# Nanobody recognition of a PaaI family thioesterase

The target was a PaaI family thioesterase from Myxococcia, possibly one domain of the protein. All structures and binding effects described here were computed rather than measured.

Target sequence: MSADESGPSRPPQRIWAEPAPGKLMGRGHNAGDLLEAYDWDVIERRDGLLRVGVHLPDALRNPKNELFGGFTPTYVDLVALHTYWAGREARPGHPWLATLNMRVDYYAPVRGPRFEIEGRVVNRRGAMTFIETLFFHPEGEALAYGYTTLREV

Starting nanobody, numbered sequentially: DVQLVESGGGLVHPGGSLRLSCAASGRTSDVVSIGWFRQAPGKDREFVAAIYWNGDFTYYADSVQGRFTISRDNDKNSVYLQMNSLKPEDTAVYYCAARPYPRSYRGGNVYFYWGRGTQVTVSS

The predicted pose of the binder on its target:
Amino acid sequence: MSADESGPSRPPQRIWAEPAPGKLMGRGHNAGDLLEAYDWDVIERRDGLLRVGVHLPDALRNPKNELFGGFTPTYVDLVALHTYWAGREARPGHPWLATLNMRVDYYAPVRGPRFEIEGRVVNRRGAMTFIETLFFHPEGEALAYGYTTLREV
Amino acid sequence: DVQLVESGGGLVHPGGSLRLSCAASGRTSDVVSIGWFRQAPGKDREFVAAIYWNGDFTYYADSVQGRFTISRDNDKNSVYLQMNSLKPEDTAVYYCAARPYPRSYRGGNVYFYWGRGTQVTVSS
């Protein structure tokens, strides 16, 4: 009997580490590591909802010391994928998800050192899931909005 | 709806302490977080601190970090702001505000419910 039953069942192709307690994901995912998602705090996670606290990495800042807007879609995509799985992490048979469409609206600069992102499932229809994403500062200013269509493949 | 009532303001000398309270009533199960804001005469309202209703996540403005502590007592539906080492620059009306669970995402401010405020005056 192997002693290697260490956590929830995962697809064989996943190569990134299990998250530390209270964190969204572990190291080893190239895009996740770029965003330092291994340091993101999971504030709330339940079926159809993900809320995370994020610090702004130095490497992703524009000359005004704010998030370079070209990276905002990367945050949206990563949060949408994890929102799809929120509250469902123990389910067997994890389908691969393809992003079919993403819309990003920019309301205000994303300033550090910290901000928050919320993802919410708007609807599920067959293999399709529709997810809204909101970036905001703890002081209440909304910063950006994402709308993402994910498909199971 | 959520109603918020602040208390605990007053006059204090520099270096002193005050503890503000924010009592929430109504649909408190809808509250995600409570924030404290302040507004000095002639200035814009500014963020002070925030705490999540369920969890240990807290946030502080740089100007109060290390001097102010936000905490909650969910049994009393209350949030507290312990203010130590007070400075004349802390003089303001202090407001608590509540962020509810979102119904639909939109731009703007996520704090929908506001108290009427409590005055804090720091002077010699």

The nanobody lay across several strands and adjoining loops. Its CDR2 residues Tyr52 and Phe57 rested on target Ile43. In CDR3, Arg99 formed salt bridges with target Glu116 and Glu118, Tyr105 covered the strand surface around target Leu134, and residues 108 to 111 followed the target loop from Pro138 to Ala142.

Step 1. Pro102Ile + Val110Ile altered CDR3, where Pro102 had grazed target Arg51 and Glu118 and Val110 had shared a backbone hydrogen bond with target Gly140. The pair was predicted to be helpful and was kept. Ile102 packed against target Leu134, while Ile110 retained the bond and reached target Phe136 and Ala142. Added nonpolar contact probably outweighed polar links lost by binder Arg99 and Tyr105.

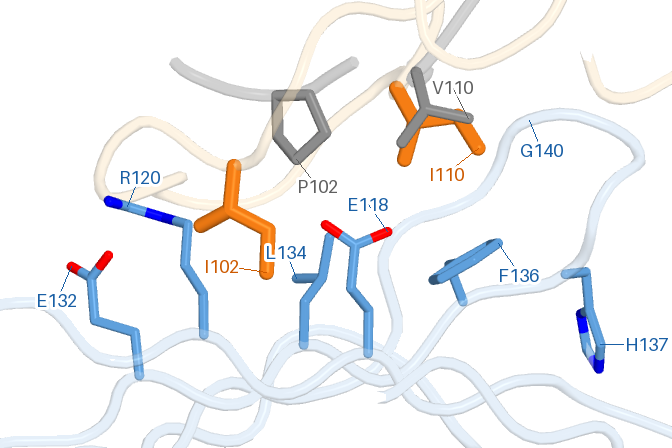
Val110Ile and Pro102Ile near target Leu134, Phe136 and Gly140, with old side chains gray, new ones orange and target residues blue. The close-ups each come from a single predicted structure, whose polar contacts are dashed; some don't hold up in repeat predictions, and the text doesn't count them.

Step 2. Asn54Leu + Phe57Tyr + Ile110Arg changed a CDR2 residue skimming target Glu44, another resting on target Asp41 and Ile43, and the isoleucine against target Phe136. Predicted to be very harmful, the set left no reliable pose. A charged arginine may have suited the nonpolar site poorly.

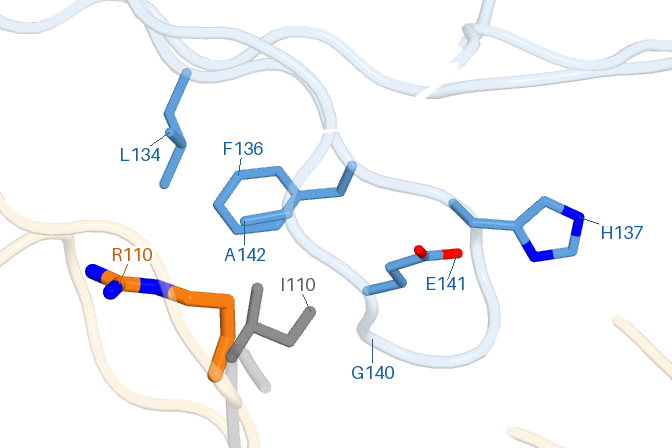
Ile110Arg near target Leu134, Phe136 and Gly140.

Step 3. In Gly55Asn + Tyr105Leu + Gly107Ser + Gly108Thr, Gly55 had lacked steady contact and Gly107 had barely met the target. Tyr105 and Gly108 had hydrogen-bonded through their backbones to target Tyr107 and Ala142, respectively. The combination was predicted to be helpful and became the best design so far. Asn55 bonded to the backbone of target Ile43, and Leu105 settled against target Glu118, Arg120, Glu132, Thr133 and Leu134. Either could explain the gain, since even charged side chains offer carbon stems for a leucine to pack on.

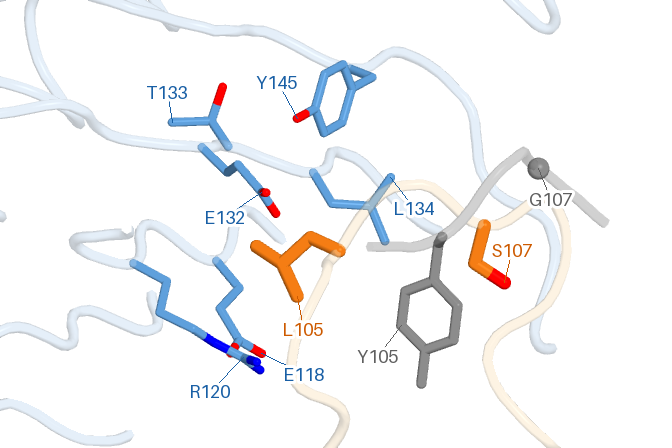
Tyr105Leu and Gly107Ser near target Glu132 and Leu134, with the old binder laid onto the new pose.

Step 4. Tyr52Gly + Tyr59Arg + Arg103Leu + Leu105Phe replaced both CDR2 tyrosines that hydrogen-bonded to target Glu116, an arginine brushing target Arg120, and the newly seated leucine. The predicted effect was severely harmful, with no dependable pose. Removing both tyrosines plausibly undermined the CDR2 side of the interface.

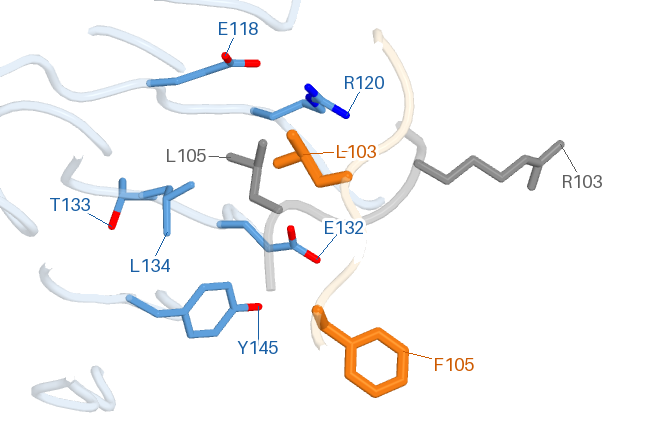
Leu105Phe and Arg103Leu near target Arg120 and Leu134, with the variant laid onto the earlier pose.

Step 5. Phe57Tyr + Tyr59Ala + Leu105Arg + Ile110Ala involved residues that had packed on target Ile43, Pro138, Leu134 and Phe136, respectively. Together they were predicted to be very harmful, and no convincing complex emerged. The two alanines would have removed much of the packing surface.

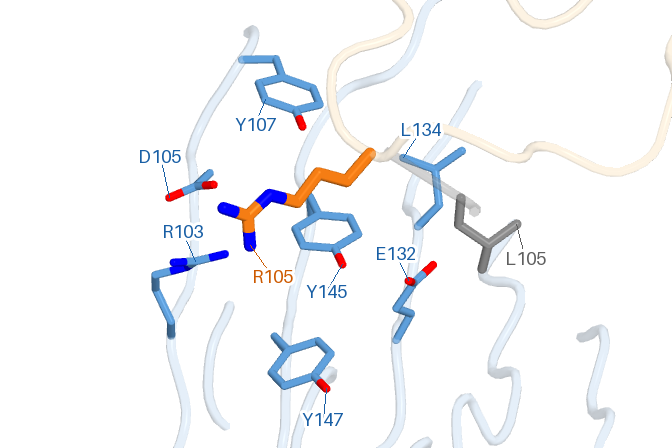
Leu105Arg near target Glu132, Leu134 and Tyr145, with the variant laid onto the earlier pose.

Step 6. Ser104Asp + Arg106Ala + Asn109Ile + Ile110Val fell within CDR3. Ser104 had grazed target Arg120 and Glu132, Arg106 had paired with target Asp105 and lain on Tyr145, and Asn109 and Ile110 had met target Gly140. The set was predicted to be strongly harmful, leaving the pose unresolved. Valine had served at position 110 initially, so the lost salt bridge or the new acid near target Glu132 seemed likelier causes.

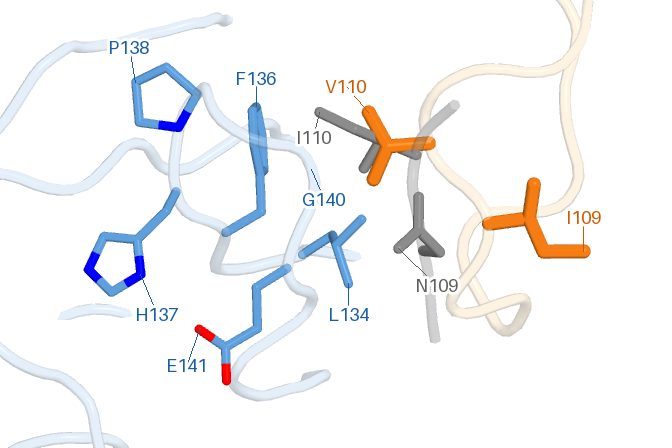
Ile110Val and Asn109Ile near target Phe136 and Gly140.

Step 7. Before Tyr59Trp + Leu105Gly + Ser107Asn + Thr108Pro, Tyr59 had bonded to target Glu116, Leu105 had covered target Leu134, Ser107 had made glancing contacts and Thr108 had bonded to the backbone of target Ala142. The prediction was markedly harmful. Trp59 packed on target Arg114, Phe115 and Pro138, but Gly105 hardly touched anything. Pro108, lacking an amide hydrogen, lost its backbone bond, and binder Ile110 lost its own. These losses probably outweighed the new packing.

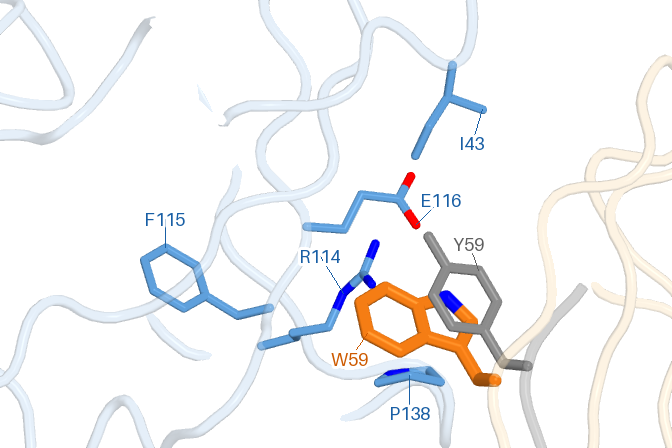
Tyr59Trp near target Arg114, Phe115, Glu116 and Pro138.

Step 8. Ser33Asn + Arg103Lys + Thr108Gly changed a CDR1 residue without steady contact, the arginine brushing target Arg120, and the threonine bonded to target Ala142. This set was predicted to be helpful and was carried forward. The new residues made little or no contact, and the Ala142 bond disappeared, but binder Ile102 and Phe112 gained packing on target Phe136 and Glu139, respectively. The restored glycine may have let CDR3 settle differently.

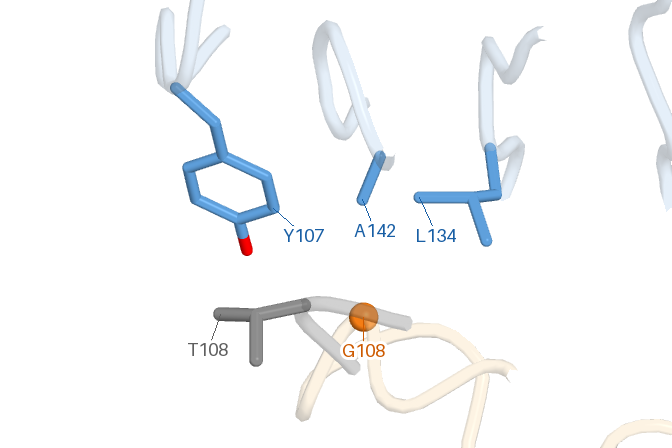
Thr108Gly near target Tyr107, Leu134 and Ala142.

Step 9. Tyr52Trp + Arg99Tyr + Leu105Gln replaced a hydrogen-bond partner and a salt-bridge partner of target Glu116, along with the leucine on target Leu134. Modelling found the trio very harmful and gave no trustworthy pose. Disturbing both links to the glutamate while making position 105 polar may have been too costly.

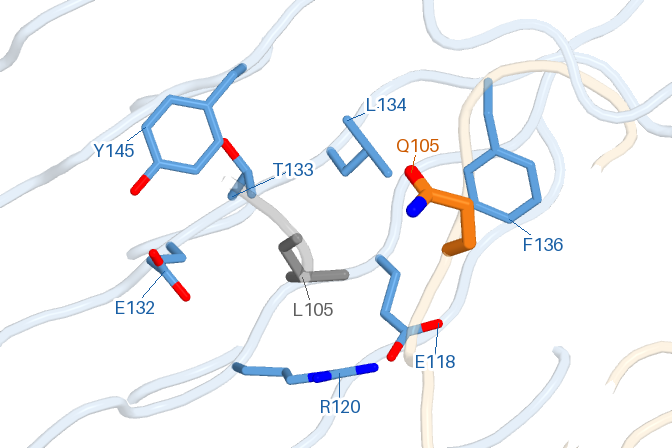
Leu105Gln near target Glu132 and Leu134, with the variant laid onto the earlier pose.

Step 10. Of the residues changed by Ser29Asp + Pro100Leu + Tyr101Gln, only Tyr101 had steadily engaged the target, packing on and hydrogen-bonding to its Arg120. The mutations were predicted to be helpful, giving a new best design so far. Gln101 barely reached that arginine, and the other two made no steady contact. Framework Phe37 gained packing on target Pro138 and Phe47 a backbone bond to target Glu139, while binder Tyr59 lost its hydrogen bond. The benefit was presumably indirect.

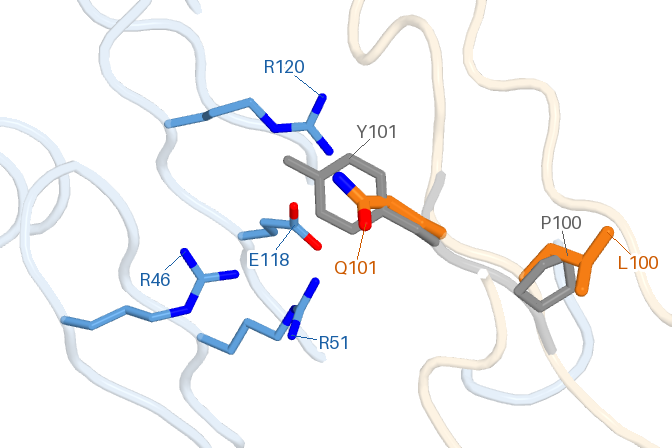
Tyr101Gln and Pro100Leu near target Arg51, Glu118 and Arg120.

Step 11. Asn55His + Tyr59Arg + Lys103Thr + Gly108His altered the asparagine bonded to target Ile43, the tyrosine resting on target Glu116, and two lightly engaged CDR3 residues. A strongly harmful effect was predicted, without a credible pose. Arginine at position 59 might have paired with target Glu116, but target Arg114 could also have repelled it.

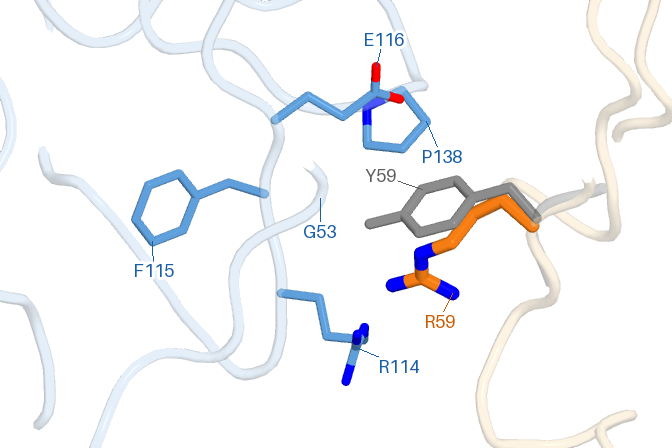
Tyr59Arg near target Arg114 and Glu116, with the variant laid onto the earlier pose.

Step 12. Leu105Ile + Ile110Leu swapped isomers. Leu105 had spanned the target surface from Glu118 to Tyr145, and Ile110 had packed on target Phe136 and Gly140. The exchange was predicted to be very harmful. Leu110 kept both contacts, whereas Ile105 retained only target Leu134, and the new framework contacts of step 10 vanished. Branching closer to the backbone probably fitted position 105 badly, although that mutation was not tested alone.

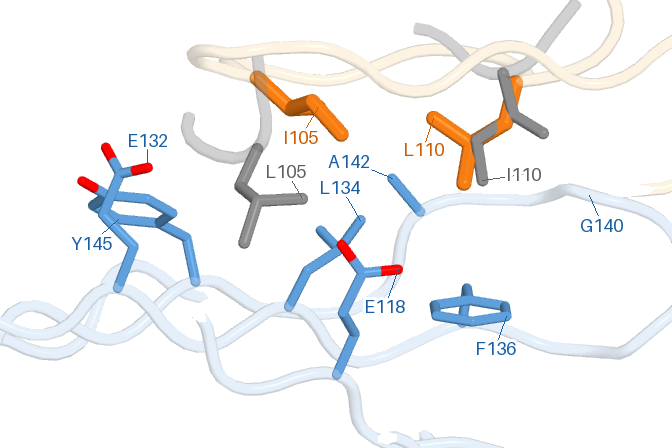
Leu105Ile and Ile110Leu near target Leu134, Phe136 and Tyr145.

Step 13. Val32Tyr + Tyr52Gln + Leu105Ile changed the CDR1 valine against target Arg51, the tyrosine bridging target Ile43 and Glu116, and the leucine over target Leu134. This was predicted to be severely harmful, and no pose was secure. The result fitted the suspicion about Ile105, though either companion could have contributed.

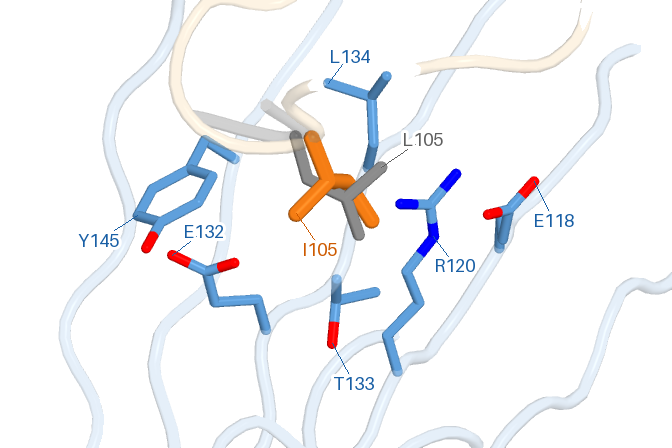
Leu105Ile near target Glu118, Glu132, Leu134 and Tyr145.

Step 14. With Tyr52Asp + Lys103Arg + Gly108Leu + Phe112Trp, the residues replaced were the tyrosine bonded to target Glu116, two with marginal contacts, and the phenylalanine on target Glu139 and Gly140. The variant had a very harmful predicted effect and no reliable placement. An aspartate facing target Glu116 would be expected to repel it.

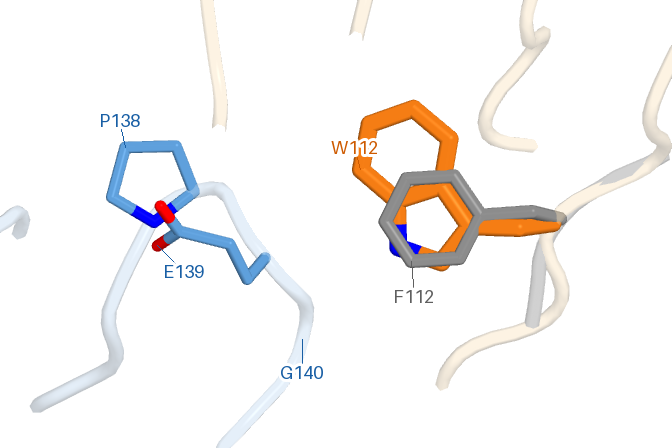
Phe112Trp near target Pro138, Glu139 and Gly140, with the variant laid onto the earlier pose.

Step 15. Asn54Lys + Phe57Ala + Ile102Asp affected a slight contact with target Glu44, the ring on target Asp41 and Ile43, and the isoleucine on target Phe136. Calculations indicated a strongly harmful change, with no settled pose. The loss of two nonpolar side chains probably exceeded any benefit from new charges.

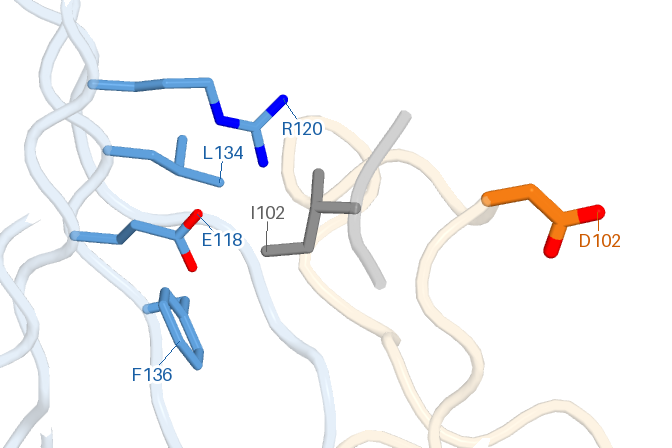
Ile102Asp near target Glu118, Arg120 and Phe136, with the variant laid onto the earlier pose.

Step 16. Tyr52Leu + Tyr59Leu + Arg106Asn + Gly108Asp replaced the tyrosines at target Glu116, the arginine on target Tyr145 and the glycine near target Ala142. These were predicted to be very harmful, yielding no convincing pose. Leucine keeps nonpolar bulk but offers neither a flat ring nor a hydroxyl, which may have mattered.

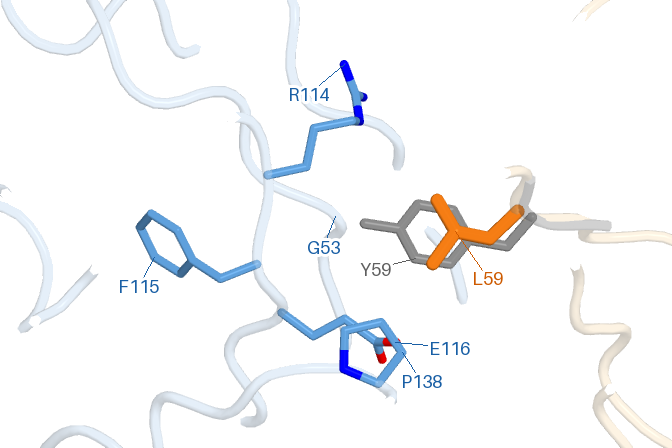
Tyr59Leu near target Glu116 and Pro138, with the variant laid onto the earlier pose.

Step 17. Tyr52Lys + Phe57Asp + Tyr59Leu + Arg99Tyr changed the CDR2 rings covering target Asp41, Ile43 and Glu116, plus the arginine on target Phe136. Their predicted effect was severely harmful, and the pose was indeterminate. The aromatic cover was gone, and Asp57 may have been repelled by target Asp41.

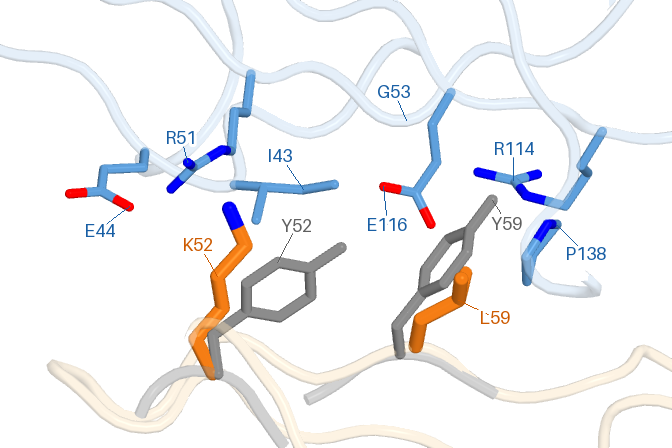
Tyr59Leu and Tyr52Lys near target Ile43 and Glu116, with the variant laid onto the earlier pose.

Step 18. Arg99Ile + Ile102Thr + Phe112Leu replaced two residues packed on target Phe136 and one on target Glu139 and Gly140. The set was predicted to be very harmful and produced no dependable pose. Removing the charge near target Arg51 might have helped, but three smaller side chains probably left the surface poorly covered.

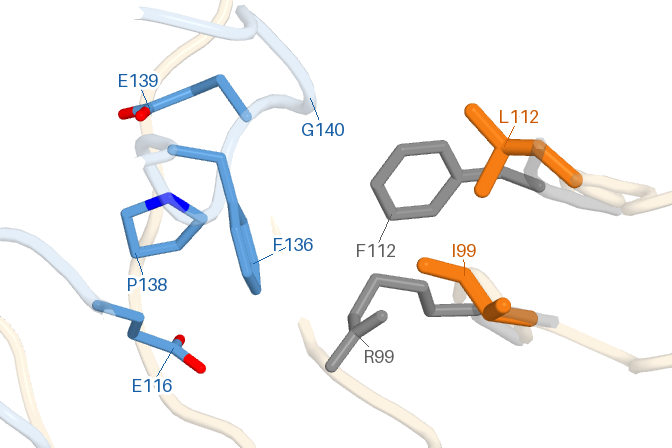
Phe112Leu and Arg99Ile near target Phe136 and Glu139, with the variant laid onto the earlier pose.

The best design overall came from step 10 and combined the mutations of steps 1, 3, 8 and 10. It was predicted to bind far better than the starting nanobody, with a confidently modelled interface.

Final sequence: DVQLVESGGGLVHPGGSLRLSCAASGRTDDVVNIGWFRQAPGKDREFVAAIYWNNDFTYYADSVQGRFTISRDNDKNSVYLQMNSLKPEDTAVYYCAARLQIKSLRSGNIYFYWGRGTQVTVSS

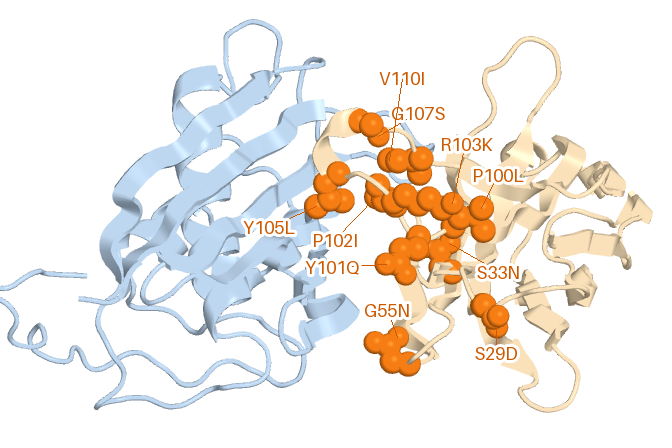
The final complex, with the target pale blue, the binder pale orange and side chains that differ from the start shown as orange spheres.

Because mutations always came in groups, the preferences at individual positions remained inferences. The predictions favored nonpolar CDR3 side chains over target Leu134 and Phe136: leucine at binder position 105 and isoleucines at 102 and 110. Arg99 and Arg106 added packing on target Phe136 and Tyr145, despite nearby positive charges. In CDR2, the favored arrangement kept aromatic Tyr52, Phe57 and Tyr59 across target Ile43 and Glu116, with the Tyr52 hydroxyl and Asn55 supplying hydrogen bonds. Binder Phe37, Phe47 and Phe112 held the target loop from Pro138 to Gly140.

The predictions disfavored sets that stripped the CDR2 rings, put charges in place of the nonpolar anchors, or replaced Leu105, even with its isomer. They favored close packing over the preservation of every polar link, since the final design had given up the starting salt bridges of Arg99.